Interviewer: The starting design is an antibody Fv against a META domain-containing protein from Tateyamaria.

The target sequence is: MIRSAAALLIGCGTLCQADGAATSWQLIELSGTAFSASATLTIGEDGQITGRAPCNRYAARLLNGGTAFEVGPIMATKMACPDLVAETVFFDILAEVANSETRDGFLILHAATGAEMVFKPAE

The starting heavy and light chains are: VH: QVQLQESGPGLVQPSQSLSITCTVSGFSLTLYWIHWVRQSPGKGLEWLGVIASGGRTLYNAAFISRLSISKDNSKSQVFFKMNSLQTNDTAIYFCVRSDVLNFMTEYWGQGTLVTVSA VL: DVLMTQTPLSLPVSLGDQASISCRSSQTDYYEDFLNNVEWYLQKPGQSPKLLIYKASNRFSGVPDRFSGSGSGTDFTLKISRVEAADLGVYYCFQPYRVPFTFGGGTKLEIK

In silico complex, binder last:
């Protein structure tokens, strides 16, 4: 019954620390192209990745944290929606991510293929 | 040197199943999507489905109850199976590579003619 | 389903003419960044379709600059500034942004 108190703590560091809170991110670009469909990524302290893709909820394990950012098998619900193409692209790239960096408050994930995912902090 | 080649049965009887193998070379199936498209005089070009690089599939709802797409990355092969063929399924069937990151569907196989005749 | 309507169905020309082919989609996509990417193909007799234009206006590698694509939203145009014999065949537009992906009905470019 204390969900409201954690929401008052602002800043990525504060939000990441409160009540085992995870750093949450929203995808805004894929390889220089704006991503208008909704996709989020939350990194838990235990190395669990969760989020909402354009059509489905998903989860995966982060196999190597820090700058070496390797995502394990992605499990997702199986809802159909108009954004299945965007979702399929999101999962394909996320599965190939190898490195991460933080720059100017953005999270940038680099796939081994050369593709790049740019996230802003989630609200 | 990108190549895609379909290998299919040529002739199929009504109510039977169709299996086509697309063999690719010059690229890895782990990096590209493979679509299936058919062409017929009555319906023109019809998109049937796609298998994404990670193995997820998207299907045309008109075919989803009888169509299955799978692949073997190590053999560079994509498999197309369609059940319960009728005479109006007579068409040239193509496998097609797309580069989804660059938003282009750029290389087609030669196509294989499938005739459904009693 | 997104219906792609091409006009004209047949386009008779003389060599050296300018040709213009229209493609209209039945709807604008809701999320445009992957989804408003019309492609144009030429299919010559006995051959597979060949990509000419992607993302509405980008020429594919090796495509001559006499081919140009334009448009956005629901209205797309392919132009050929000076038709050559190698340009004869059937042209298709294609939308790869909403499942099921759909082709236009084709435009046959042919000699008068």
């Amino acid at each position: 019954m204390i969900r409201s108190a954690a929401a008052l703590l602002i800043g990525c560091g504060t939000l990441c620390q409160a009540d085992g809170a995870a750093t949450s991110w929203q995808l805004i670009e894929l390889s220089g192209t704006a991503f208008s469909a909704s996709a989020t990524l939350t990194i838990g302290e235990d190395g669990q990745i969760t989020g909402r893709a354009p059509c489905n909820r998903y989860a995966a394990r982060l196999l190597n944290g820090g700058t070496a950012f390797e995502v394990g098998p992605i499990m997702a619900t199986k809802m159909a929606c108009p954004d299945l193409v965007a979702e399929t692209v999101f999962f394909d790239i996320l599965a190939e991510v190898a490195n991460s960096e933080t720059r100017d408050g953005f999270l940038i994930l680099h796939a081994a293929t050369g593709a790049e995912m740019v996230f802003k902090p989630a609200e | 040197q990108v190549q895609l080649q379909e290998s299919g049965p040529g002739l199929v009887q009504p109510s039977q199943s169709l299996s086509i193998t697309c063999t690719v070379s010059g690229f890895s199936l782990t990096l590209y999507w493979i679509h299936w498209v058919r062409q017929s005089p009555g319906k023109g070009l019809e998109w049937l489905g796609v298998i994404a690089s990670g193995g997820r599939t998207l299907y045309n709802a008109a075919f989803i109850s009888r169509l299955s797409i799978s692949k073997d990355n190590s053999k560079s092969q994509v498999f197309f199976k369609m059940n319960s063929l009728q005479t109006n399924d007579t068409a040239i069937y193509f496998c097609v590579r797309s580069d989804v990151l660059n938003f282009m569907t750029e290389y087609w196989g030669q196509g294989t003619l499938v005739t459904v005749s009693a | 389903d997104v219906l792609m309507t091409q006009t004209p169905l047949s386009l008779p020309v003389s060599l050296g003419d300018q040709a213009s082919i229209s493609c209209r989609s039945s709807q604008t996509d809701y999320y445009e960044d992957f989804l408003n990417n019309v492609e144009w193909y030429l299919q010559k007799p006995g051959q597979s379709p060949k990509l000419l234009i992607y993302k509405a206006s980008n020429r594919f590698s090796g495509v001559p600059d006499r081919f140009s694509g334009s448009g956005s939203g629901t209205d797309f145009t392919l132009k050929i500034s000076r038709v050559e014999a190698a340009d004869l065949g059937v042209y298709y537009c294609f939308q790869p942004y909403r499942v099921p992906f759909t082709f236009g009905g084709g435009t046959k470019l042919e000699i008068k």

With each chain numbered sequentially, how does the antibody sit?

Designer: It lies across the target's helical stretch from L84 to E96. Heavy W33 rests on T88 and V89 and, along with heavy S53 and G54, hydrogen-bonds to D92. The light chain covers the loops around F35 and P82. All structures and outcomes here are computed, and none has been checked by experiment.

Interviewer: We begin with heavy L31R/V100I and light R98Y. Heavy L31 grazes target T113, heavy V100 meets V89, and light R98 lies against P82. What happens?

Designer: The combination is predicted to be advantageous and becomes the parent, the design that further edits build on. Heavy R31 settles against T113, I100 has no stable contact, and light Y98 keeps P82. Unedited light Y97 gains a hydrogen bond to D83 and contact with V85. That may help, though no single edit can take credit.

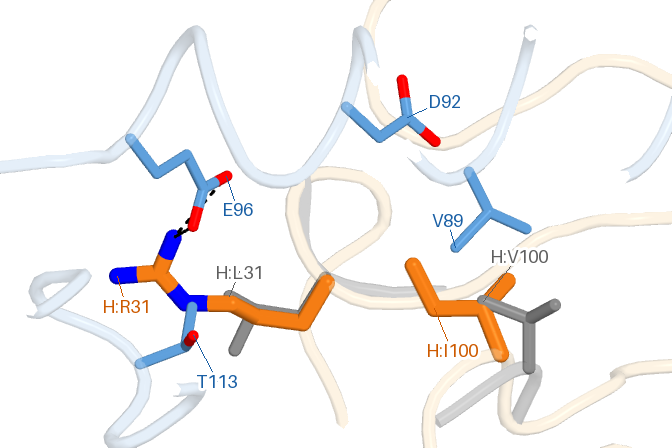
Heavy L31R/V100I near target V89, D92, E96 and T113, with old side chains gray, new ones orange and target residues blue. Each close-up shows one of several predicted models, with close polar atoms joined by dashes; only those that persist from model to model count as bonds in the text.

Interviewer: What about light Y97G/F101Y? Y97 bonds to target D83 and lies against V85 and A86, while F101 meets V85.

Designer: This is predicted to be damaging, so the parent stays. Light Y101 keeps V85, but G97 only brushes it, and light Y98 leaves P82. Glycine has no side chain to reach D83, which probably contributes.

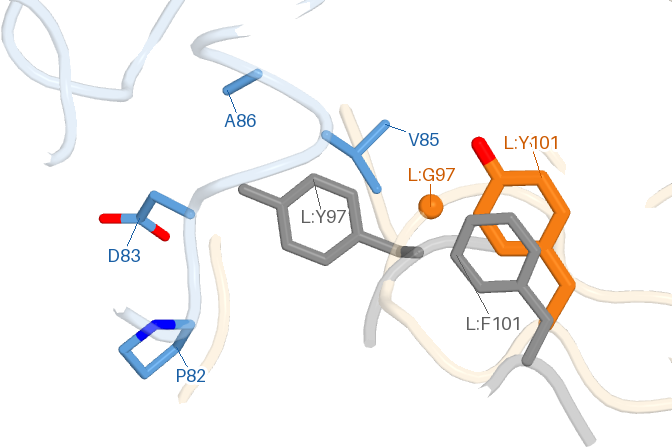
Light Y97G/F101Y with target P82, D83, V85 and A86.

Interviewer: Next is heavy W33P/F103W. W33 spans target V85, T88 and V89 and bonds to D92; F103 touches V85.

Designer: The pair is predicted to be severely damaging and is dropped. No reliable binding arrangement emerges. Proline offers neither tryptophan's broad face nor its ring NH, a plausible cause, although the larger ring at heavy 103 could also matter.

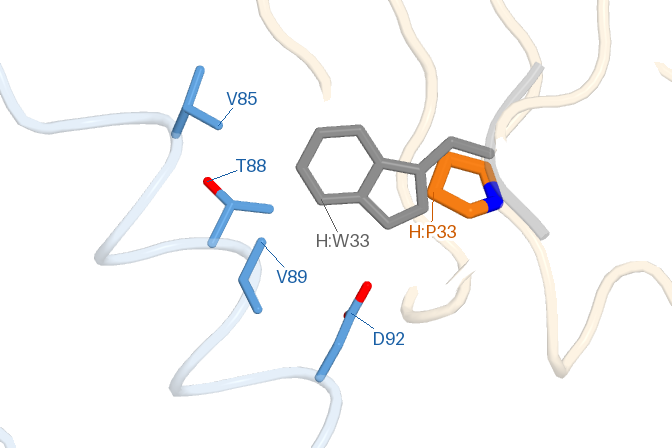
Heavy W33P laid onto the parent's pose, with target V85, T88, V89 and D92.

Interviewer: And heavy I34V/S53I? I34 makes no lasting target contact, and S53 bonds to target D92 through its backbone.

Designer: These edits are predicted to be advantageous, and both carry forward. Heavy I53 keeps the backbone bond and adds close contact with D92, while V34 stays off the target. Heavy L58 also regains V85, and light D33 a bond to the backbone of S36. A backbone bond needs no serine hydroxyl, so isoleucine may add surface at little cost.

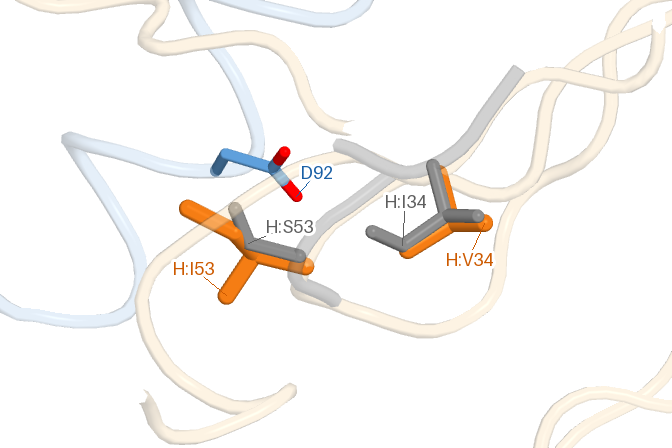
Heavy S53I/I34V with target D92.

Interviewer: How does light E32L/N37L/P96W fare? E32 and N37 have no consistent contact, and P96 skims target V85.

Designer: The prediction is that it is advantageous, making it the new parent. Light L32 just brushes D83, and L37 and W96 brush V85. Heavy F103 gains V89 and light F34 gains A34 and S36, while light D33 loses its bonds to S36. The edits may reshape the loops, but their own faint contacts don't explain the gain.

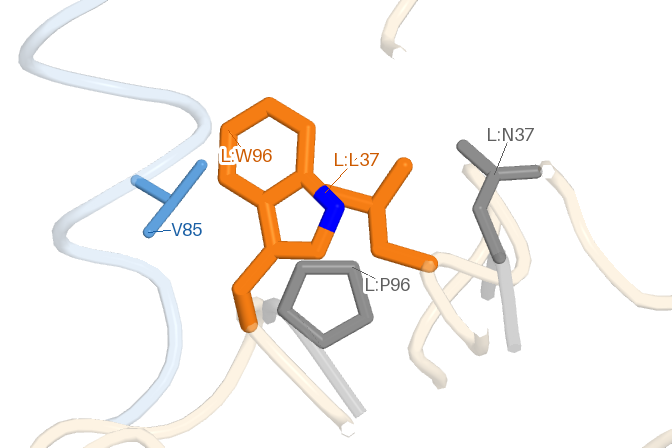
Light P96W/N37L with target V85.

Interviewer: Then comes light F34I/Y97K. F34 covers target A34 through A37 plus A86; Y97 bonds to D83 and touches A86.

Designer: That step is predicted to be damaging and isn't kept. Light I34 sits against L30 and T33 instead, and K97 only grazes P82 and V85. Lysine's charge might seem suited to D83, but no salt bridge forms. Losing both aromatic footprints is the likely cost.

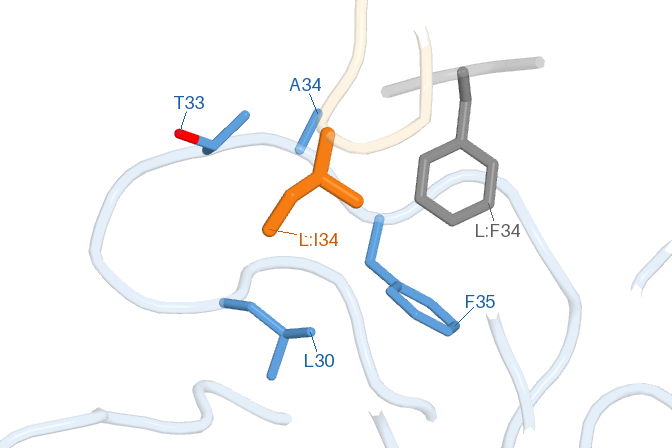
Light F34I near target L30, T33, A34 and F35, with the old binder laid onto the new pose.

Interviewer: Consider heavy A52H/R56V with light F34M. Heavy A52 lightly touches target T88 and D92, heavy R56 bonds to the I74 backbone and leans on F91, and light F34 covers the A34 loop.

Designer: Together they are predicted to be strongly damaging, and the parent stands. Heavy H52 bonds to D92, but the backbone bonds from heavy I53 and G54 disappear. Heavy V56 loses touch with the target, and light M34 keeps only part of the loop. Histidine may crowd its neighbors away from D92.

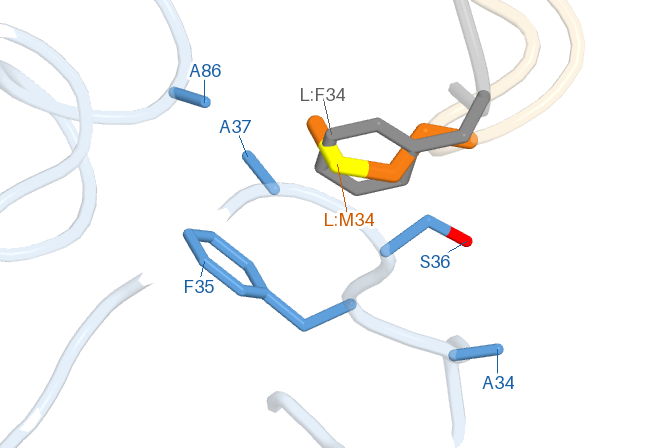
Light F34M with target A34, F35, S36, A37 and A86.

Interviewer: What of heavy A52R with light Y31I? The alanine is close to target T88 and D92, and the tyrosine rests on P82.

Designer: Here the predicted effect is severely damaging, so neither is retained. The complex has no dependable pose. Arginine could in principle pair with D92, but may be too large for this spot. The missing ring against P82 could contribute too.

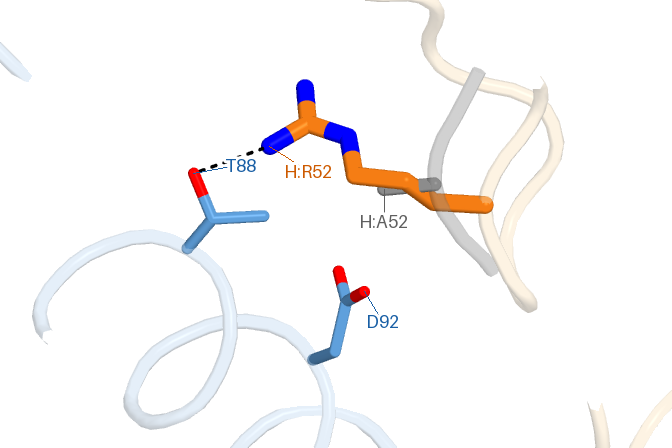
Heavy A52R with target T88 and D92.

Interviewer: Now take heavy W33Q/R56I/L58F. W33 holds the helix and target D92, R56 reaches I74 and F91, and L58 touches L84.

Designer: The set is predicted to be highly damaging and is discarded. Again the antibody's placement is uncertain. Glutamine can donate a hydrogen bond but lacks tryptophan's flat surface, so I suspect that loss, without being able to separate the edits.

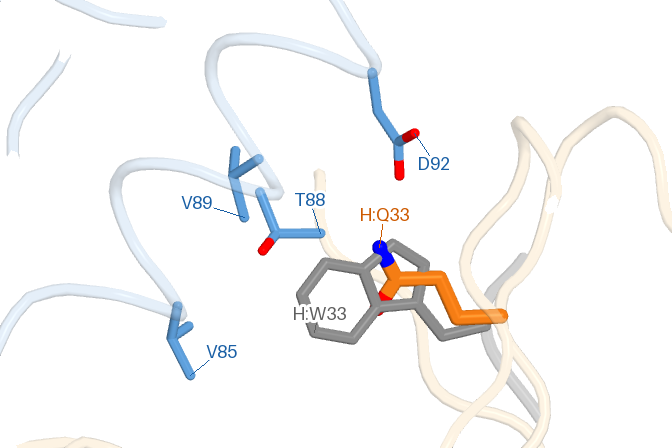
Heavy W33Q laid onto the parent's pose, with target V85, T88, V89 and D92.

Interviewer: How about heavy L58I with light Y97E? The leucine meets target L84, and the tyrosine engages D83 and A86.

Designer: They are predicted to be very damaging, leaving the parent unchanged. Heavy I58 still meets L84, whereas light E97 merely skims P82 and V85. Glutamate removes the ring and the D83 bond, and puts negative charge near an aspartate, making it the likelier culprit.

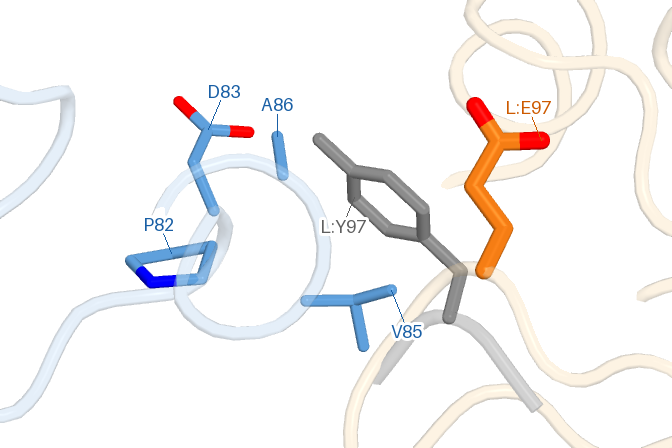
Light Y97E with target P82, D83, V85 and A86.

Interviewer: And heavy A52L/L101W? A52 sits lightly by target T88 and D92, while L101 lies against A115.

Designer: This pairing is predicted to be strongly damaging and is set aside. Heavy W101 spreads over I93, E96, T113 and A115, and L52 presses on T88. Yet heavy I53 and G54 lose their backbone bonds to D92, as they do with histidine at 52. Added surface apparently fails to make up for a disturbed anchor.

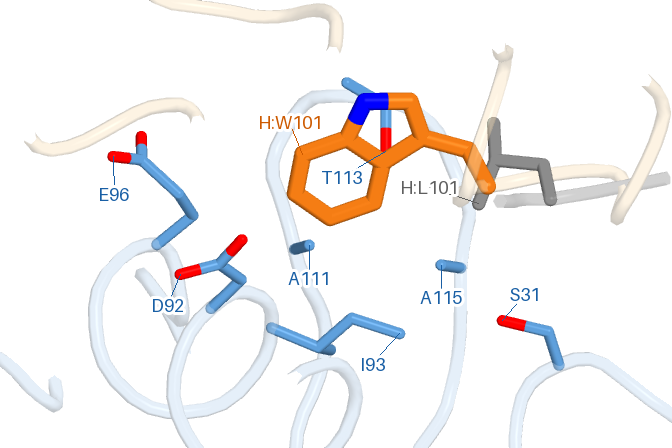
Heavy L101W with target residues including I93, E96, T113 and A115.

Interviewer: Another step is light Y31W/Y97R. Y31 rests on target P82, and Y97 bonds to D83 beside A86.

Designer: It is predicted to be damaging, so both tyrosines stay. Light R97 does form a salt bridge with D83, but W31 has no stable contact, and light F34 loses A37 and A86. Pairing charges seems insufficient when the surrounding fit loosens.

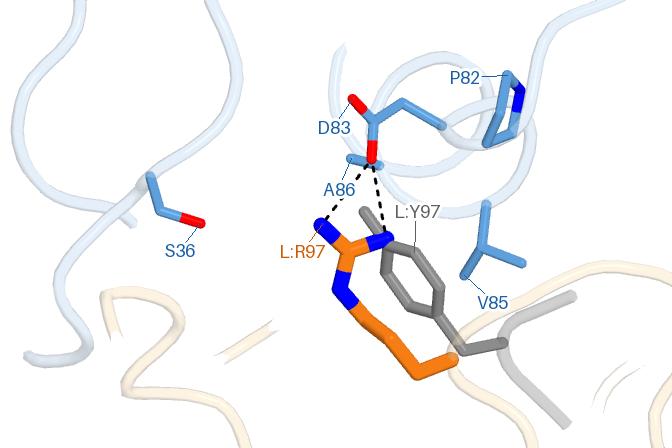
Light Y97R with target S36, P82, D83, V85 and A86.

Interviewer: What happens with heavy F103Y and light Y97Q? The phenylalanine touches target V89; the tyrosine holds D83 and A86.

Designer: The change is predicted to be damaging and goes no further. Heavy Y103 only grazes V89, light Q97 loses the D83 bond, and light F34 again slips off A37 and A86. The tyrosine at light 97 may support that neighboring ring as well as making its own contacts.

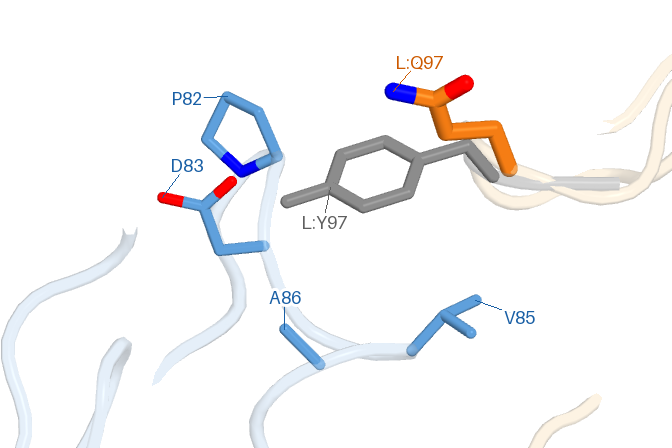
Light Y97Q with target P82, D83, V85 and A86.

Interviewer: Suppose we make heavy R56M/L101Y and light W96M. Heavy R56 engages target I74 and F91, heavy L101 meets A115, and light W96 brushes V85.

Designer: That is predicted to be heavily damaging, and the parent remains. Heavy M56 touches T88 and F91 but cannot replace arginine's bond to I74. Heavy Y101 adds I93 and T113, light M96 still brushes V85, and heavy W33 loses V85. A larger ring at heavy 101 may shift the central contacts, though it isn't tried alone.

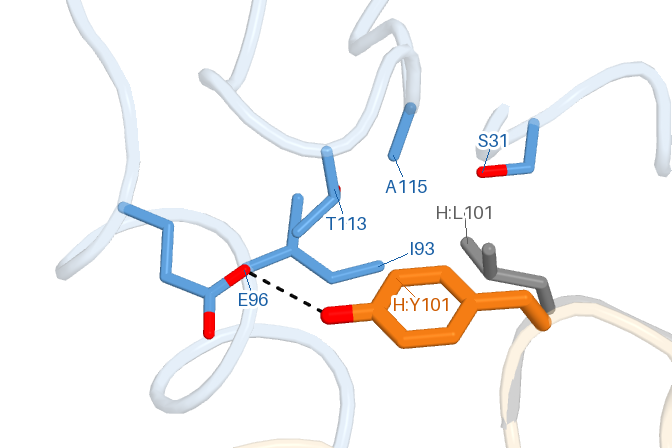
Heavy L101Y with target S31, I93, E96, T113 and A115.

Interviewer: What about heavy F103V with light Y97F? The old residues contact target V89 and the D83–A86 patch, respectively.

Designer: Both are left behind, because the result is predicted to be severely damaging. No trustworthy pose remains. Phenylalanine at light 97 lacks the hydroxyl that can bond to D83, and valine at heavy 103 may be too short for V89. Either could be responsible.

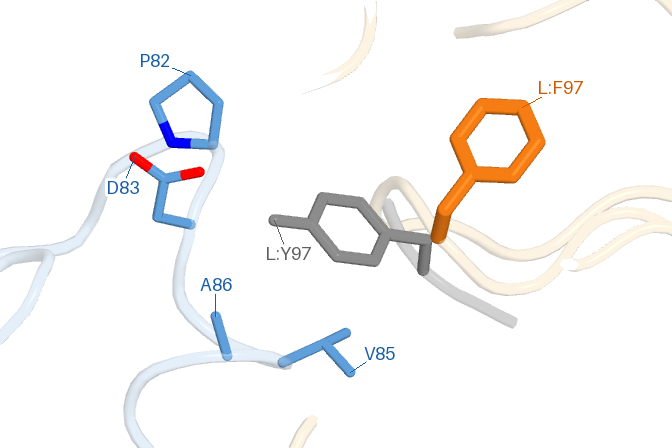
Light Y97F with target P82, D83, V85 and A86.

Interviewer: Take heavy R31L/R56Y with light L37I. In this parent, heavy R31 touches target T113 and forms a salt bridge with E96. Heavy R56 holds I74 and F91, and light L37 grazes V85.

Designer: The outcome is predicted to be damaging, so the edits aren't adopted. Heavy L31 only skims T113, heavy Y56 contacts T88 instead of I74 and F91, and light I37 has no lasting contact. Losing both arginines' polar interactions probably matters.

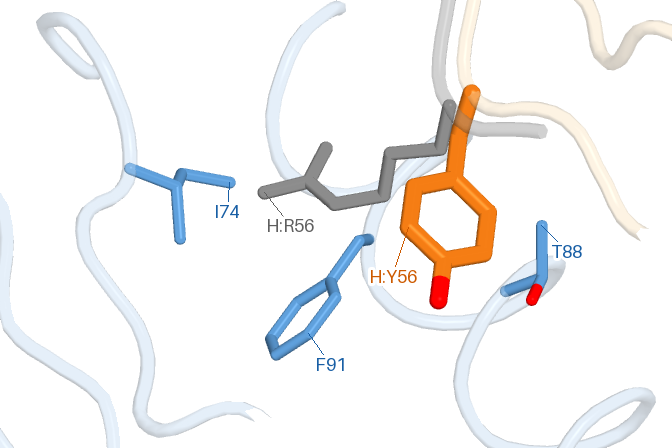
Heavy R56Y with target I74, T88 and F91.

Interviewer: And heavy R31S/A52N with light Y31N? Heavy R31 pairs with target E96, heavy A52 lies near T88 and D92, and light Y31 meets P82.

Designer: These are predicted to be damaging, and the parent is retained. Heavy S31 and light N31 both lose contact. Heavy N52 bonds to D92, but the backbone bonds from heavy I53 and G54 vanish. Even a modest enlargement at 52 seems to displace them.

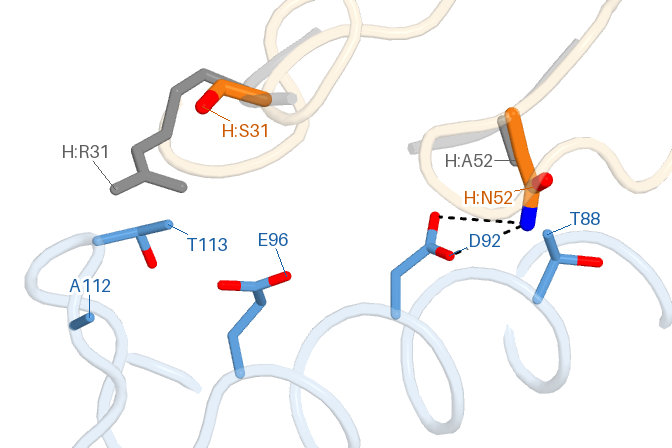
Heavy A52N/R31S with target T88, D92, E96, A112 and T113.

Interviewer: Which design comes out best overall?

Designer: The one carrying heavy L31R/I34V/S53I/V100I and light E32L/N37L/P96W/R98Y. It is predicted to be far better than the start, with a confidently modelled interface.

Its sequences are: VH: QVQLQESGPGLVQPSQSLSITCTVSGFSLTRYWVHWVRQSPGKGLEWLGVIAIGGRTLYNAAFISRLSISKDNSKSQVFFKMNSLQTNDTAIYFCVRSDILNFMTEYWGQGTLVTVSA VL: DVLMTQTPLSLPVSLGDQASISCRSSQTDYYLDFLNLVEWYLQKPGQSPKLLIYKASNRFSGVPDRFSGSGSGTDFTLKISRVEAADLGVYYCFQWYYVPFTFGGGTKLEIK

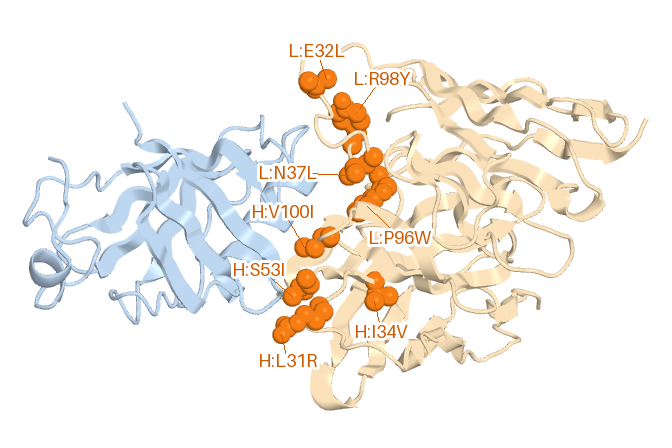
The whole final complex, with the target pale blue, the binder pale orange and side chains that differ from the start as orange spheres.

Interviewer: So what does this target want from a binder?

Designer: The predictions favor a nonpolar cover over the helix, secured by well-placed hydrogen bonds. Heavy W33 supplies both, with heavy I100 and F103 against target V89 and light F101 against V85. Target D92 is best met by that tryptophan and the backbone of heavy I53 and G54, with a small alanine at heavy 52. Arginines suit heavy 31 and 56, reaching E96 and the I74 backbone, while leucines at heavy 58 and 101 meet L84 and A115. On the light chain, the favored residues are aromatic: Y97 for D83, Y31 and Y98 for P82, and F34 for the A34 loop.

The edits come in groups, so individual preferences remain inferences. Still, the predictions argue against enlarging heavy 52 or 101, replacing heavy W33, heavy R56 or light Y97, and adding contacts at the expense of the backbone bonds to D92.